Client: My target is an MmcQ/YjbR family DNA-binding protein from Cellulosilyticum, possibly just one domain of it. The site is a mostly helical surface with adjoining loops and a short stretch of strand.

Target: MIPREAIKEFCLTLPGAYLDYPFDEEWQALRIRENHKSFAFIFKHQGKLYVNVKCEPLKAQFLREMYLQIIPGYHMNKKHWNSIVVDEDLSEGLLWQLIKESHELVYPKKKVKKNE

Starting nanobody, numbered sequentially along the chain: EVQLVESGGGLVQAGDSLRLSCTASGRTSSIAAAAWFRQAPGKEREFVSVIALPFGITDYADSVRGRFSISADSAKNTVYLQMNSLKPEDTAVYYCAVIVGLRRVTFQKAENYDHWGQGTQVTVSS

In silico complex, binder last:
Amino acid sequence: MIPREAIKEFCLTLPGAYLDYPFDEEWQALRIRENHKSFAFIFKHQGKLYVNVKCEPLKAQFLREMYLQIIPGYHMNKKHWNSIVVDEDLSEGLLWQLIKESHELVYPKKKVKKNE
Amino acid sequence: EVQLVESGGGLVQAGDSLRLSCTASGRTSSIAAAAWFRQAPGKEREFVSVIALPFGITDYADSVRGRFSISADSAKNTVYLQMNSLKPEDTAVYYCAVIVGLRRVTFQKAENYDHWGQGTQVTVSS
Repeated sequence: MIPREAIKEFCLTLPGAYLDYPFDEEWQALRIRENHKSFAFIFKHQGKLYVNVKCEPLKAQFLREMYLQIIPGYHMNKKHWNSIVVDEDLSEGLLWQLIKESHELVYPKKKVKKNE
Repeated sequence: EVQLVESGGGLVQAGDSLRLSCTASGRTSSIAAAAWFRQAPGKEREFVSVIALPFGITDYADSVRGRFSISADSAKNTVYLQMNSLKPEDTAVYYCAVIVGLRRVTFQKAENYDHWGQGTQVTVSS
């Protein structure tokens, strides 16, 4: 089972990452100092460890339909956020990939206009 | 209703690379995930890698992570396993398998896969 400290340490390796506590000591928010937006939340609820991550809406729905540990985002916009249940069967590789993807989605983009 | 054919196996030296292919035919549009498993003599079949389609979400067994890469070419109905830095411990029959339809599964468990290829032998000598 992946420990909370390992998840926190991985998140903090990502560009601009810092730890904040928006509600209480149990809810760890991983934010980007460049824009102060959250890319992950680590928390316990009813004895289970969760990580909330942002995801493209169609991909978020697909993940929920295919992965046992992935459910609609707890206390988040469910269109853009999933909760990952950190149980004994959760793949570390999957968890790191989803956290990185959330970070990429939240990280500030260049101000130049999108190629249209 | 889906048929899978693996190819690309062979005899190679330790440190070499090899690319396996798995081509699907039949009712391929419903394939939700494709995976590689392997079985060495006297051992249970073990998970190697999976790609969940259409978003290309990949995962790997710890023993191959960083050395193997799974990819898909939907135009050719083909899934590839690029195997780099091969070791004698990678010697096995490699099987392609697919999951049909969206359902919540543990991708690492062979019993969750609906269709299997016949396998291709990979032998890595020292």

Consultant: The structures and binding effects here are computed, with no experimental measurements behind them. Initially, the binder's CDR2 loop covers target Leu58, Lys59, Phe62 and Leu63, while CDR3 lies along target Arg64 to Ile70. Each round is compared with the parent sequence, the best design so far.

Client: Does p.Pro54Glu in CDR2 make this a better binder?

Consultant: Yes, a much better one, the predictions say. Glutamate rests against target Phe62, as proline does. Elsewhere, binder Thr58 and Val105 gain backbone hydrogen bonds with target Gln97 and Leu68, respectively, and binder Lys109 forms a salt bridge with target Asp89. Removing proline's rigid ring may let the binder settle better. Glu54 joins the parent sequence.

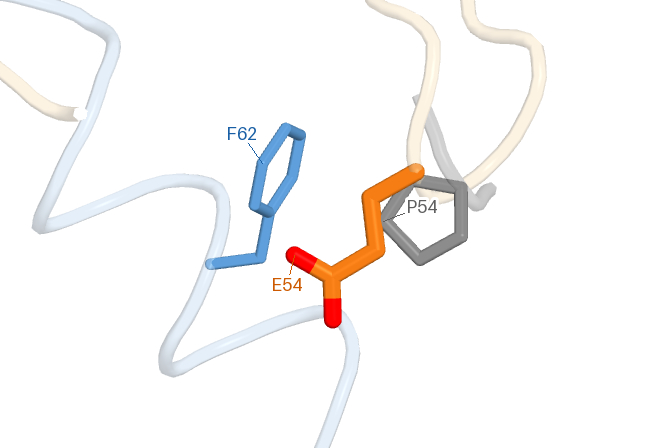
The p.Pro54Glu swap beside target Phe62, with the old side chain gray, the new one orange and target residues blue. Dashes in these pictures mark polar contacts in a single prediction; the text follows the consensus of the predictions, so the two can differ.

Client: After p.Arg103Asn in CDR3, does the binder attach better?

Consultant: No, it is predicted to attach far less well. Arginine only grazes target Glu65 and Met66, yet asparagine leaves no reliable placement for the binder. The positive charge near Glu65 may matter.

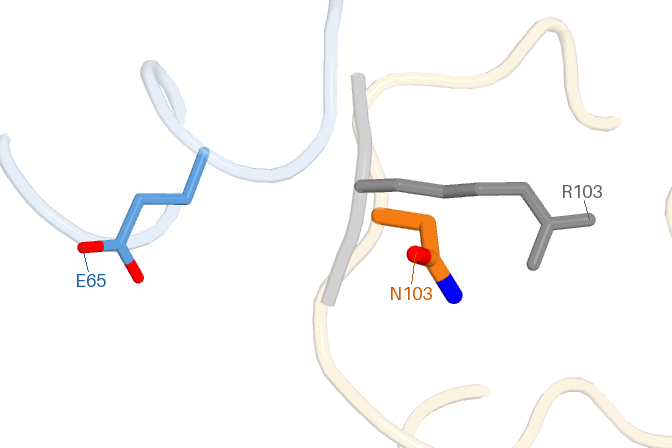
The p.Arg103Asn swap near target Glu65.

Client: Say we put p.Gly101Asp into CDR3. Gain, loss or no real change?

Consultant: A large predicted loss. Glycine has only marginal contact with target Met66, and with aspartate the binding arrangement becomes uncertain. The loop may need glycine's flexibility or tiny size.

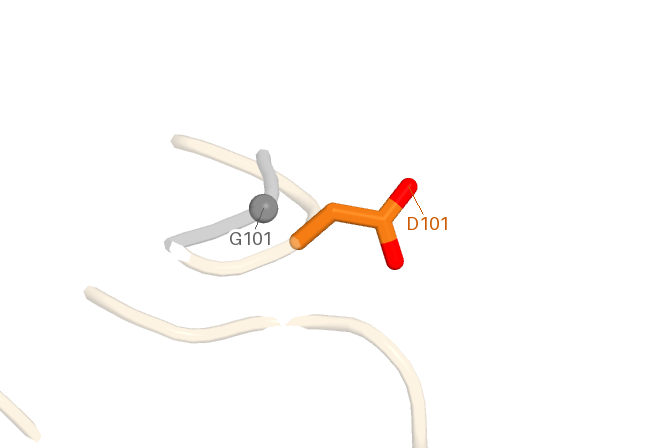
The p.Gly101Asp swap, with no target residue close enough to draw.

Client: Does p.Gly101Val impair binding?

Consultant: Yes, severely, by prediction, again with no dependable pose. Since uncharged valine fares poorly too, loop shape is a likelier explanation than charge.

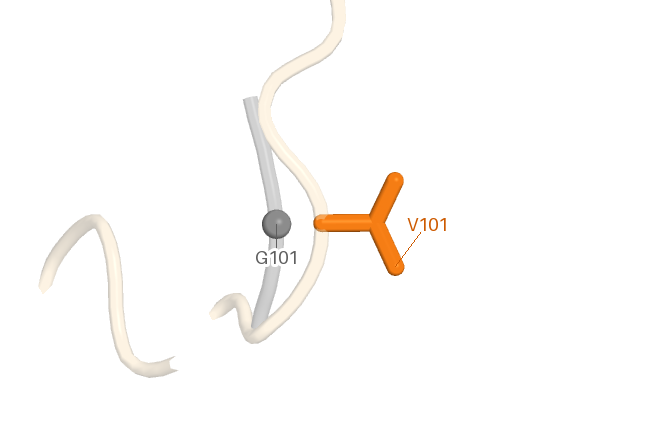
The p.Gly101Val swap, with no target residue in drawing range.

Client: How does p.Val105Trp in CDR3 look for binding?

Consultant: Poor; predicted binding deteriorates sharply. Valine's backbone hydrogen-bonds to the backbone of target Met66 and Leu68, while the tryptophan variant cannot be placed with confidence. Its bulk plausibly obstructs that close pairing.

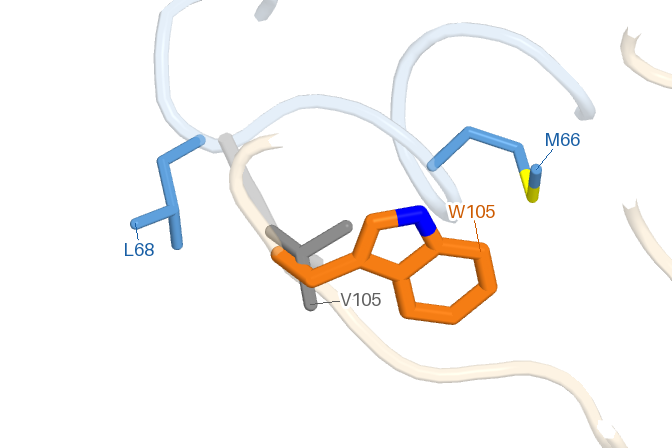
The p.Val105Trp swap beside target Met66 and Leu68.

Client: Does p.Phe107Leu in CDR3 make a better binder?

Consultant: Yes, it is predicted to. Leucine keeps phenylalanine's contacts with target Met66 and Tyr67. Binder Ile99 now reaches Met66, and binder Leu102 moves from Met66 to target Glu65. A smaller hydrophobic side chain may let its neighbours fit more comfortably. Leu107 is carried forward.

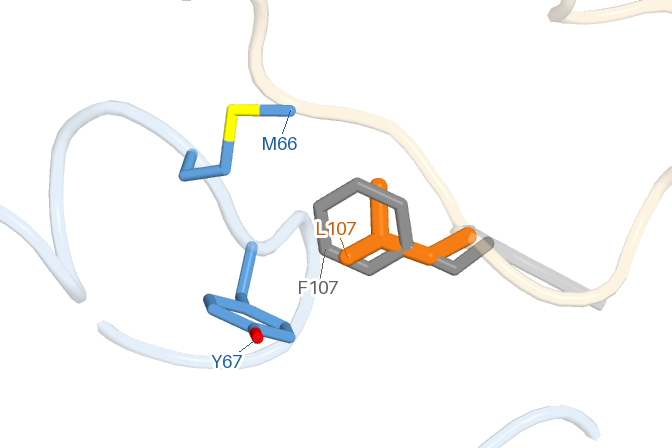
The p.Phe107Leu swap against target Met66 and Tyr67.

Client: With p.Ala52Leu in CDR2, does it attach better?

Consultant: No, its computed attachment is much weaker. Alanine touches target Phe62, and leucine extends to Met66 and Tyr67 as well. Binder Leu102 regains Met66, but binder Ile99 and Leu107 lose it, and binder Val105 loses its backbone bond to target Leu68. Leucine seems to crowd CDR3 out. The parent sequence keeps alanine.

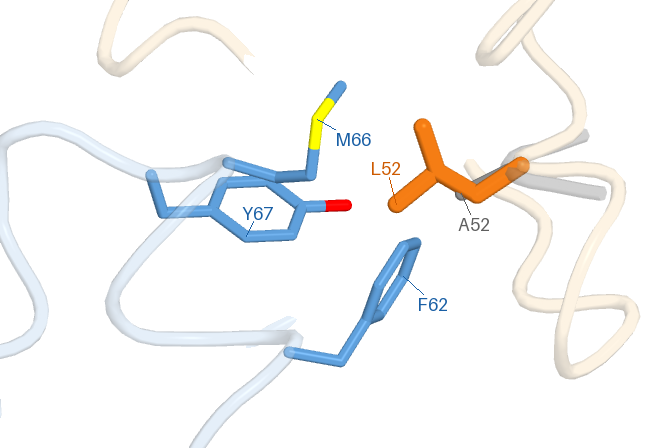
The p.Ala52Leu swap among target Phe62, Met66 and Tyr67.

Client: Say we combine p.Phe55Ile and p.Ile57Val in CDR2. Gain or loss?

Consultant: A heavy predicted loss. Binder Phe55 covers target Leu58, Lys59 and Phe62, while binder Ile57 meets Lys59, Phe62, Leu63 and Tyr67. The variant has no trustworthy pose. Shrinking both may leave this hydrophobic patch underfilled, though neither swap can be blamed individually.

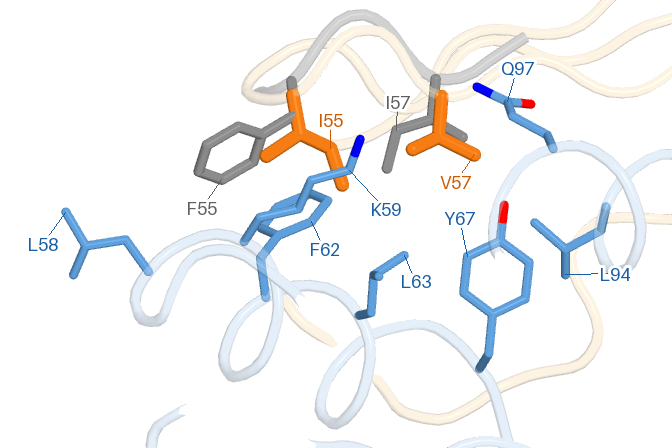
The p.Phe55Ile and p.Ile57Val swaps, with target residues including Leu58, Lys59, Phe62 and Leu63.

Client: Do p.Ala33Glu in CDR1 and p.Gln108Arg in CDR3 together impair binding?

Consultant: Yes, badly, in the prediction. Alanine only brushes target Met66, and glutamine target Ser91, yet the variant's placement is unreliable. Both swaps add size and charge, and either could be responsible.

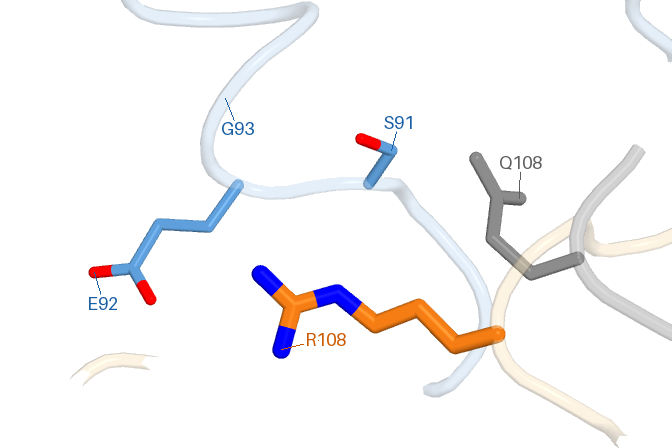
The p.Gln108Arg swap near target Ser91, Glu92 and Gly93.

Client: How does p.Ala33Leu look on its own?

Consultant: Poor, with a steep computed decline and no convincing pose. Alanine's faint contact with target Met66 explains little, but a lack of room at binder position 33 would fit both this round and the glutamate one.

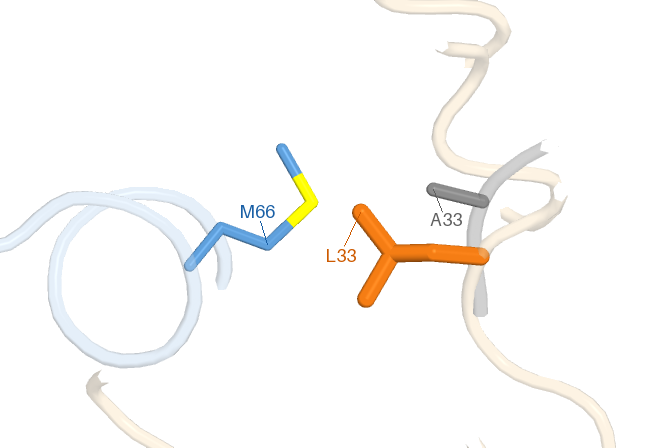
The p.Ala33Leu swap near target Met66.

Client: Do p.Phe55Asn and p.Ile57Leu make a better binder?

Consultant: No, a far worse one is predicted, and its position on the target is uncertain. Over the patch around target Phe62, an aromatic ring becomes a small polar group and the neighbouring side chain changes its branching. Poorer hydrophobic coverage is plausible, but the two effects cannot be separated.

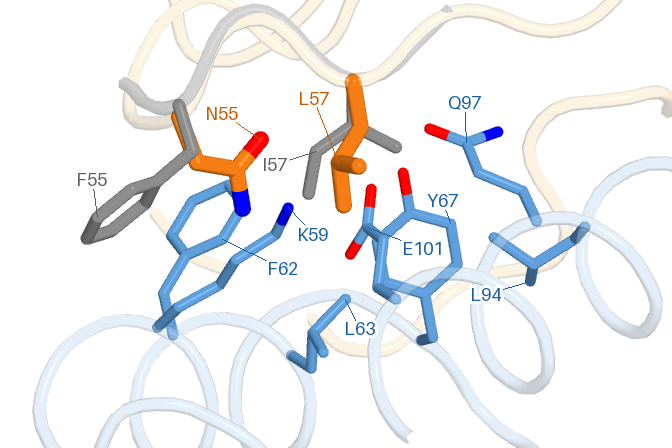
The p.Phe55Asn and p.Ile57Leu variant laid onto the earlier pose, near target residues including Lys59, Phe62, Leu63 and Tyr67.

Client: After p.Ala52Leu with p.Phe55Trp, does it attach better?

Consultant: No, far less well, as modelled. Tryptophan keeps phenylalanine's partners, and leucine again spreads from target Phe62 to Met66 and Tyr67. Despite some new CDR3 contacts, binder Thr58, Ile99 and Val105 lose their links to target Gln97, Met66 and Leu68, respectively. Leu52 alone already does badly, so this says little about tryptophan.

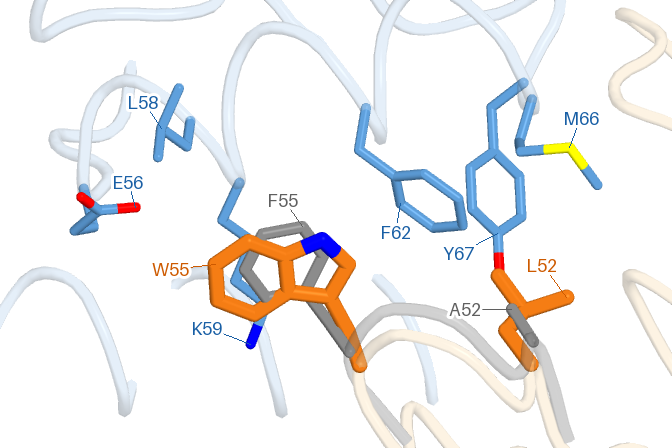
The p.Ala52Leu and p.Phe55Trp swaps, with target residues including Leu58, Lys59, Phe62, Met66 and Tyr67.

Client: Say we introduce p.Gln108Asn. Gain, loss or no real change?

Consultant: No real change is predicted. Glutamine skims target Ser91, and the shorter asparagine skims target Asp89. Neither amide appears to contribute much, and the parent sequence retains Gln108.

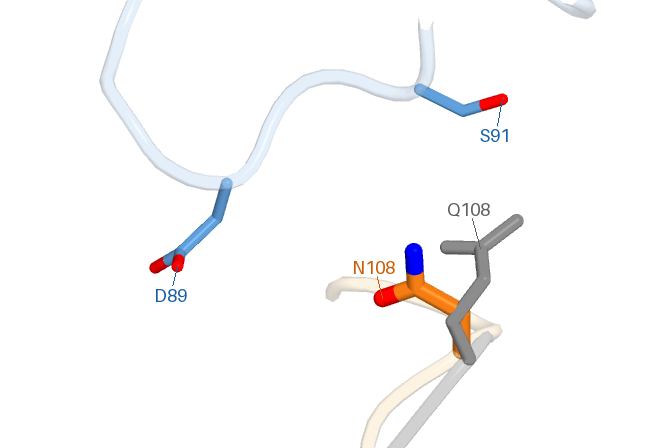
The p.Gln108Asn swap near target Asp89 and Ser91.

Client: Does going back with p.Glu54Pro impair binding?

Consultant: Yes, predicted binding falls greatly. Both residues lie against target Phe62, so the contacts don't explain it. The preference for glutamate over proline holds with binder Leu107 present, and Glu54 stays.

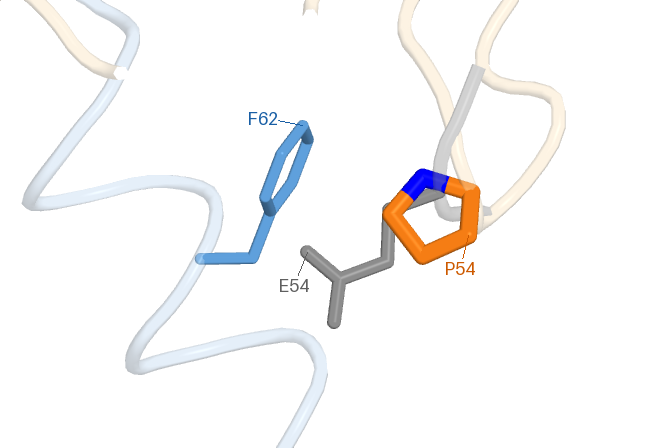
The p.Glu54Pro swap beside target Phe62.

Client: How do p.Ala52Thr and p.Thr58Gln, both in CDR2, look together?

Consultant: Promising; predicted binding improves. Thr52 keeps alanine's contact with target Phe62 and adds Tyr67, perhaps filling space without leucine's crowding. Gln58 preserves the backbone hydrogen bond with target Gln97. Neither swap is isolated, so the credit belongs to the pair, and both enter the parent sequence.

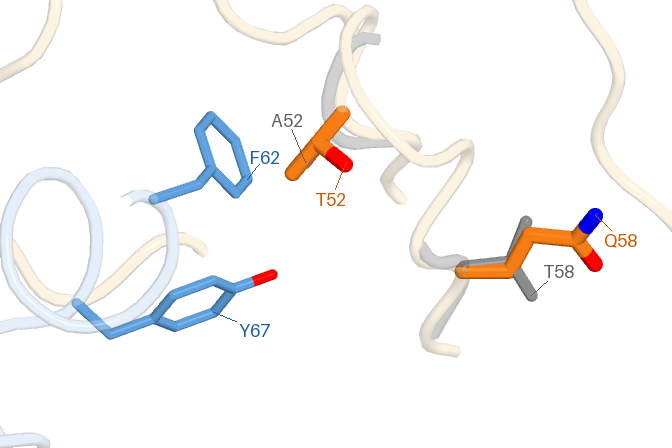
The p.Ala52Thr and p.Thr58Gln swaps, with target Phe62 and Tyr67.

Client: Does p.Arg103Leu make a better binder?

Consultant: No, a much worse one by computation. The binder shifts, and instead of lying near target Glu65 and Met66, position 103 makes a backbone hydrogen bond with target Lys8. Binder Ala32, Thr52 and Phe55 lose hold of target Met66, Phe62 and Leu58, respectively. Arginine may help orient the binder.

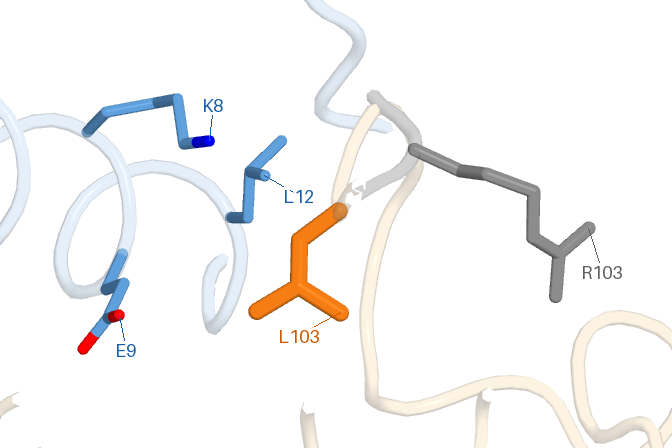
The p.Arg103Leu swap, with the old binder laid onto the new pose near target Lys8, Glu9 and Leu12.

Client: With p.Asp59Glu in CDR2, does it attach better?

Consultant: No, it is expected to attach less well. Aspartate hydrogen-bonds to target Ser91. The longer glutamate bonds to target Tyr67 instead and leans on Ser91 and Leu94, while binder Thr106 loses its hydrogen bond to target Gln69. The charge is unchanged, so reach seems to matter. Asp59 stays.

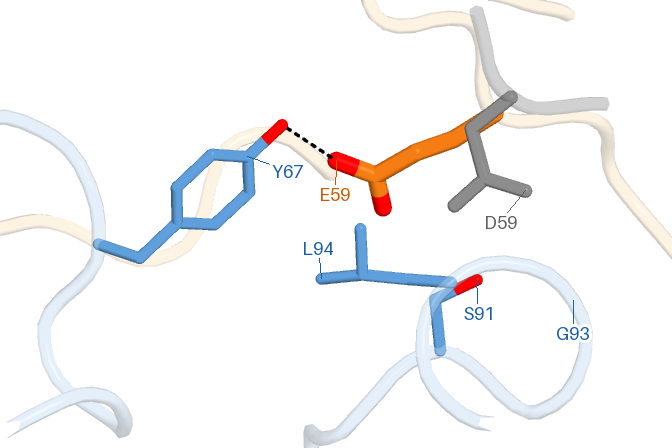
The p.Asp59Glu swap among target Tyr67, Ser91, Gly93 and Leu94.

Client: Say we make p.Arg103Trp. Gain, loss or no real change?

Consultant: A large predicted loss. Tryptophan, like arginine, hardly meets target Glu65 and Met66, so the contacts offer no explanation. Asparagine, leucine and tryptophan all remove the positive charge, which suggests a longer-range attraction to Glu65 without proving it.

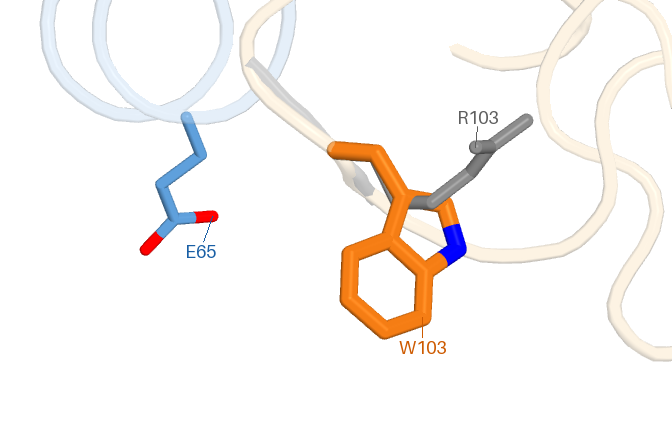
The p.Arg103Trp swap near target Glu65.

Client: Which design comes out best overall?

Consultant: The one carrying p.Ala52Thr, p.Pro54Glu, p.Thr58Gln and p.Phe107Leu. It is predicted to bind far better than the start, with a confidently modelled interface.

Final sequence: EVQLVESGGGLVQAGDSLRLSCTASGRTSSIAAAAWFRQAPGKEREFVSVITLEFGIQDYADSVRGRFSISADSAKNTVYLQMNSLKPEDTAVYYCAVIVGLRRVTLQKAENYDHWGQGTQVTVSS

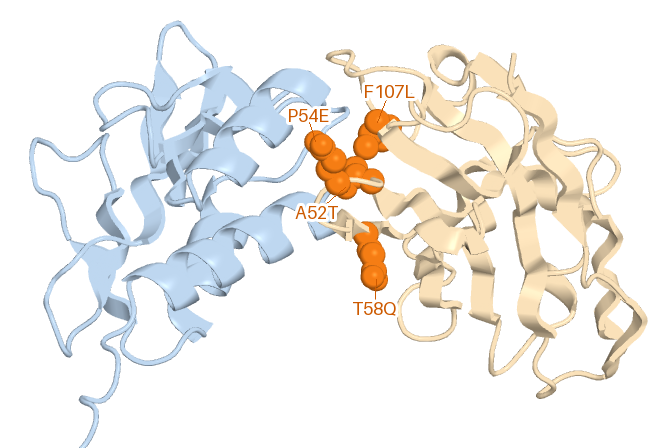
The whole final complex, with the target pale blue, the binder pale orange and side chains that differ from the start as orange spheres.

Client: So what does this target want from a binder?

Consultant: The predictions favor closely fitted hydrophobic coverage of target Phe62, Met66 and Tyr67. On the binder, that means aromatic Phe55 paired with branched Ile57, leucine rather than phenylalanine at 107, and a compact residue at 52, best as threonine alongside Gln58. Ala32, Ile99 and Leu102 complete the cover, and position 54 prefers glutamate to proline.

Polar anchors surround this core. Binder Arg104 hydrogen-bonds to the backbone of target Arg64, Leu68 and Ile70, and binder Val105 pairs backbones with target Met66 and Leu68. Binder Gln58, Asp59, Thr106 and Lys109 engage target Gln97, Ser91, Gln69 and Asp89, respectively. Binder Asp62 sits near the like-charged target Glu92, a possible weakness that no round tests.

The predictions disfavor leucine at binder position 52, tryptophan at 105, lengthening Asp59, enlarging Ala33 or Gly101, and replacing Arg103. Those last three residues scarcely contact the target, so light contact is no sign that a position is free to change.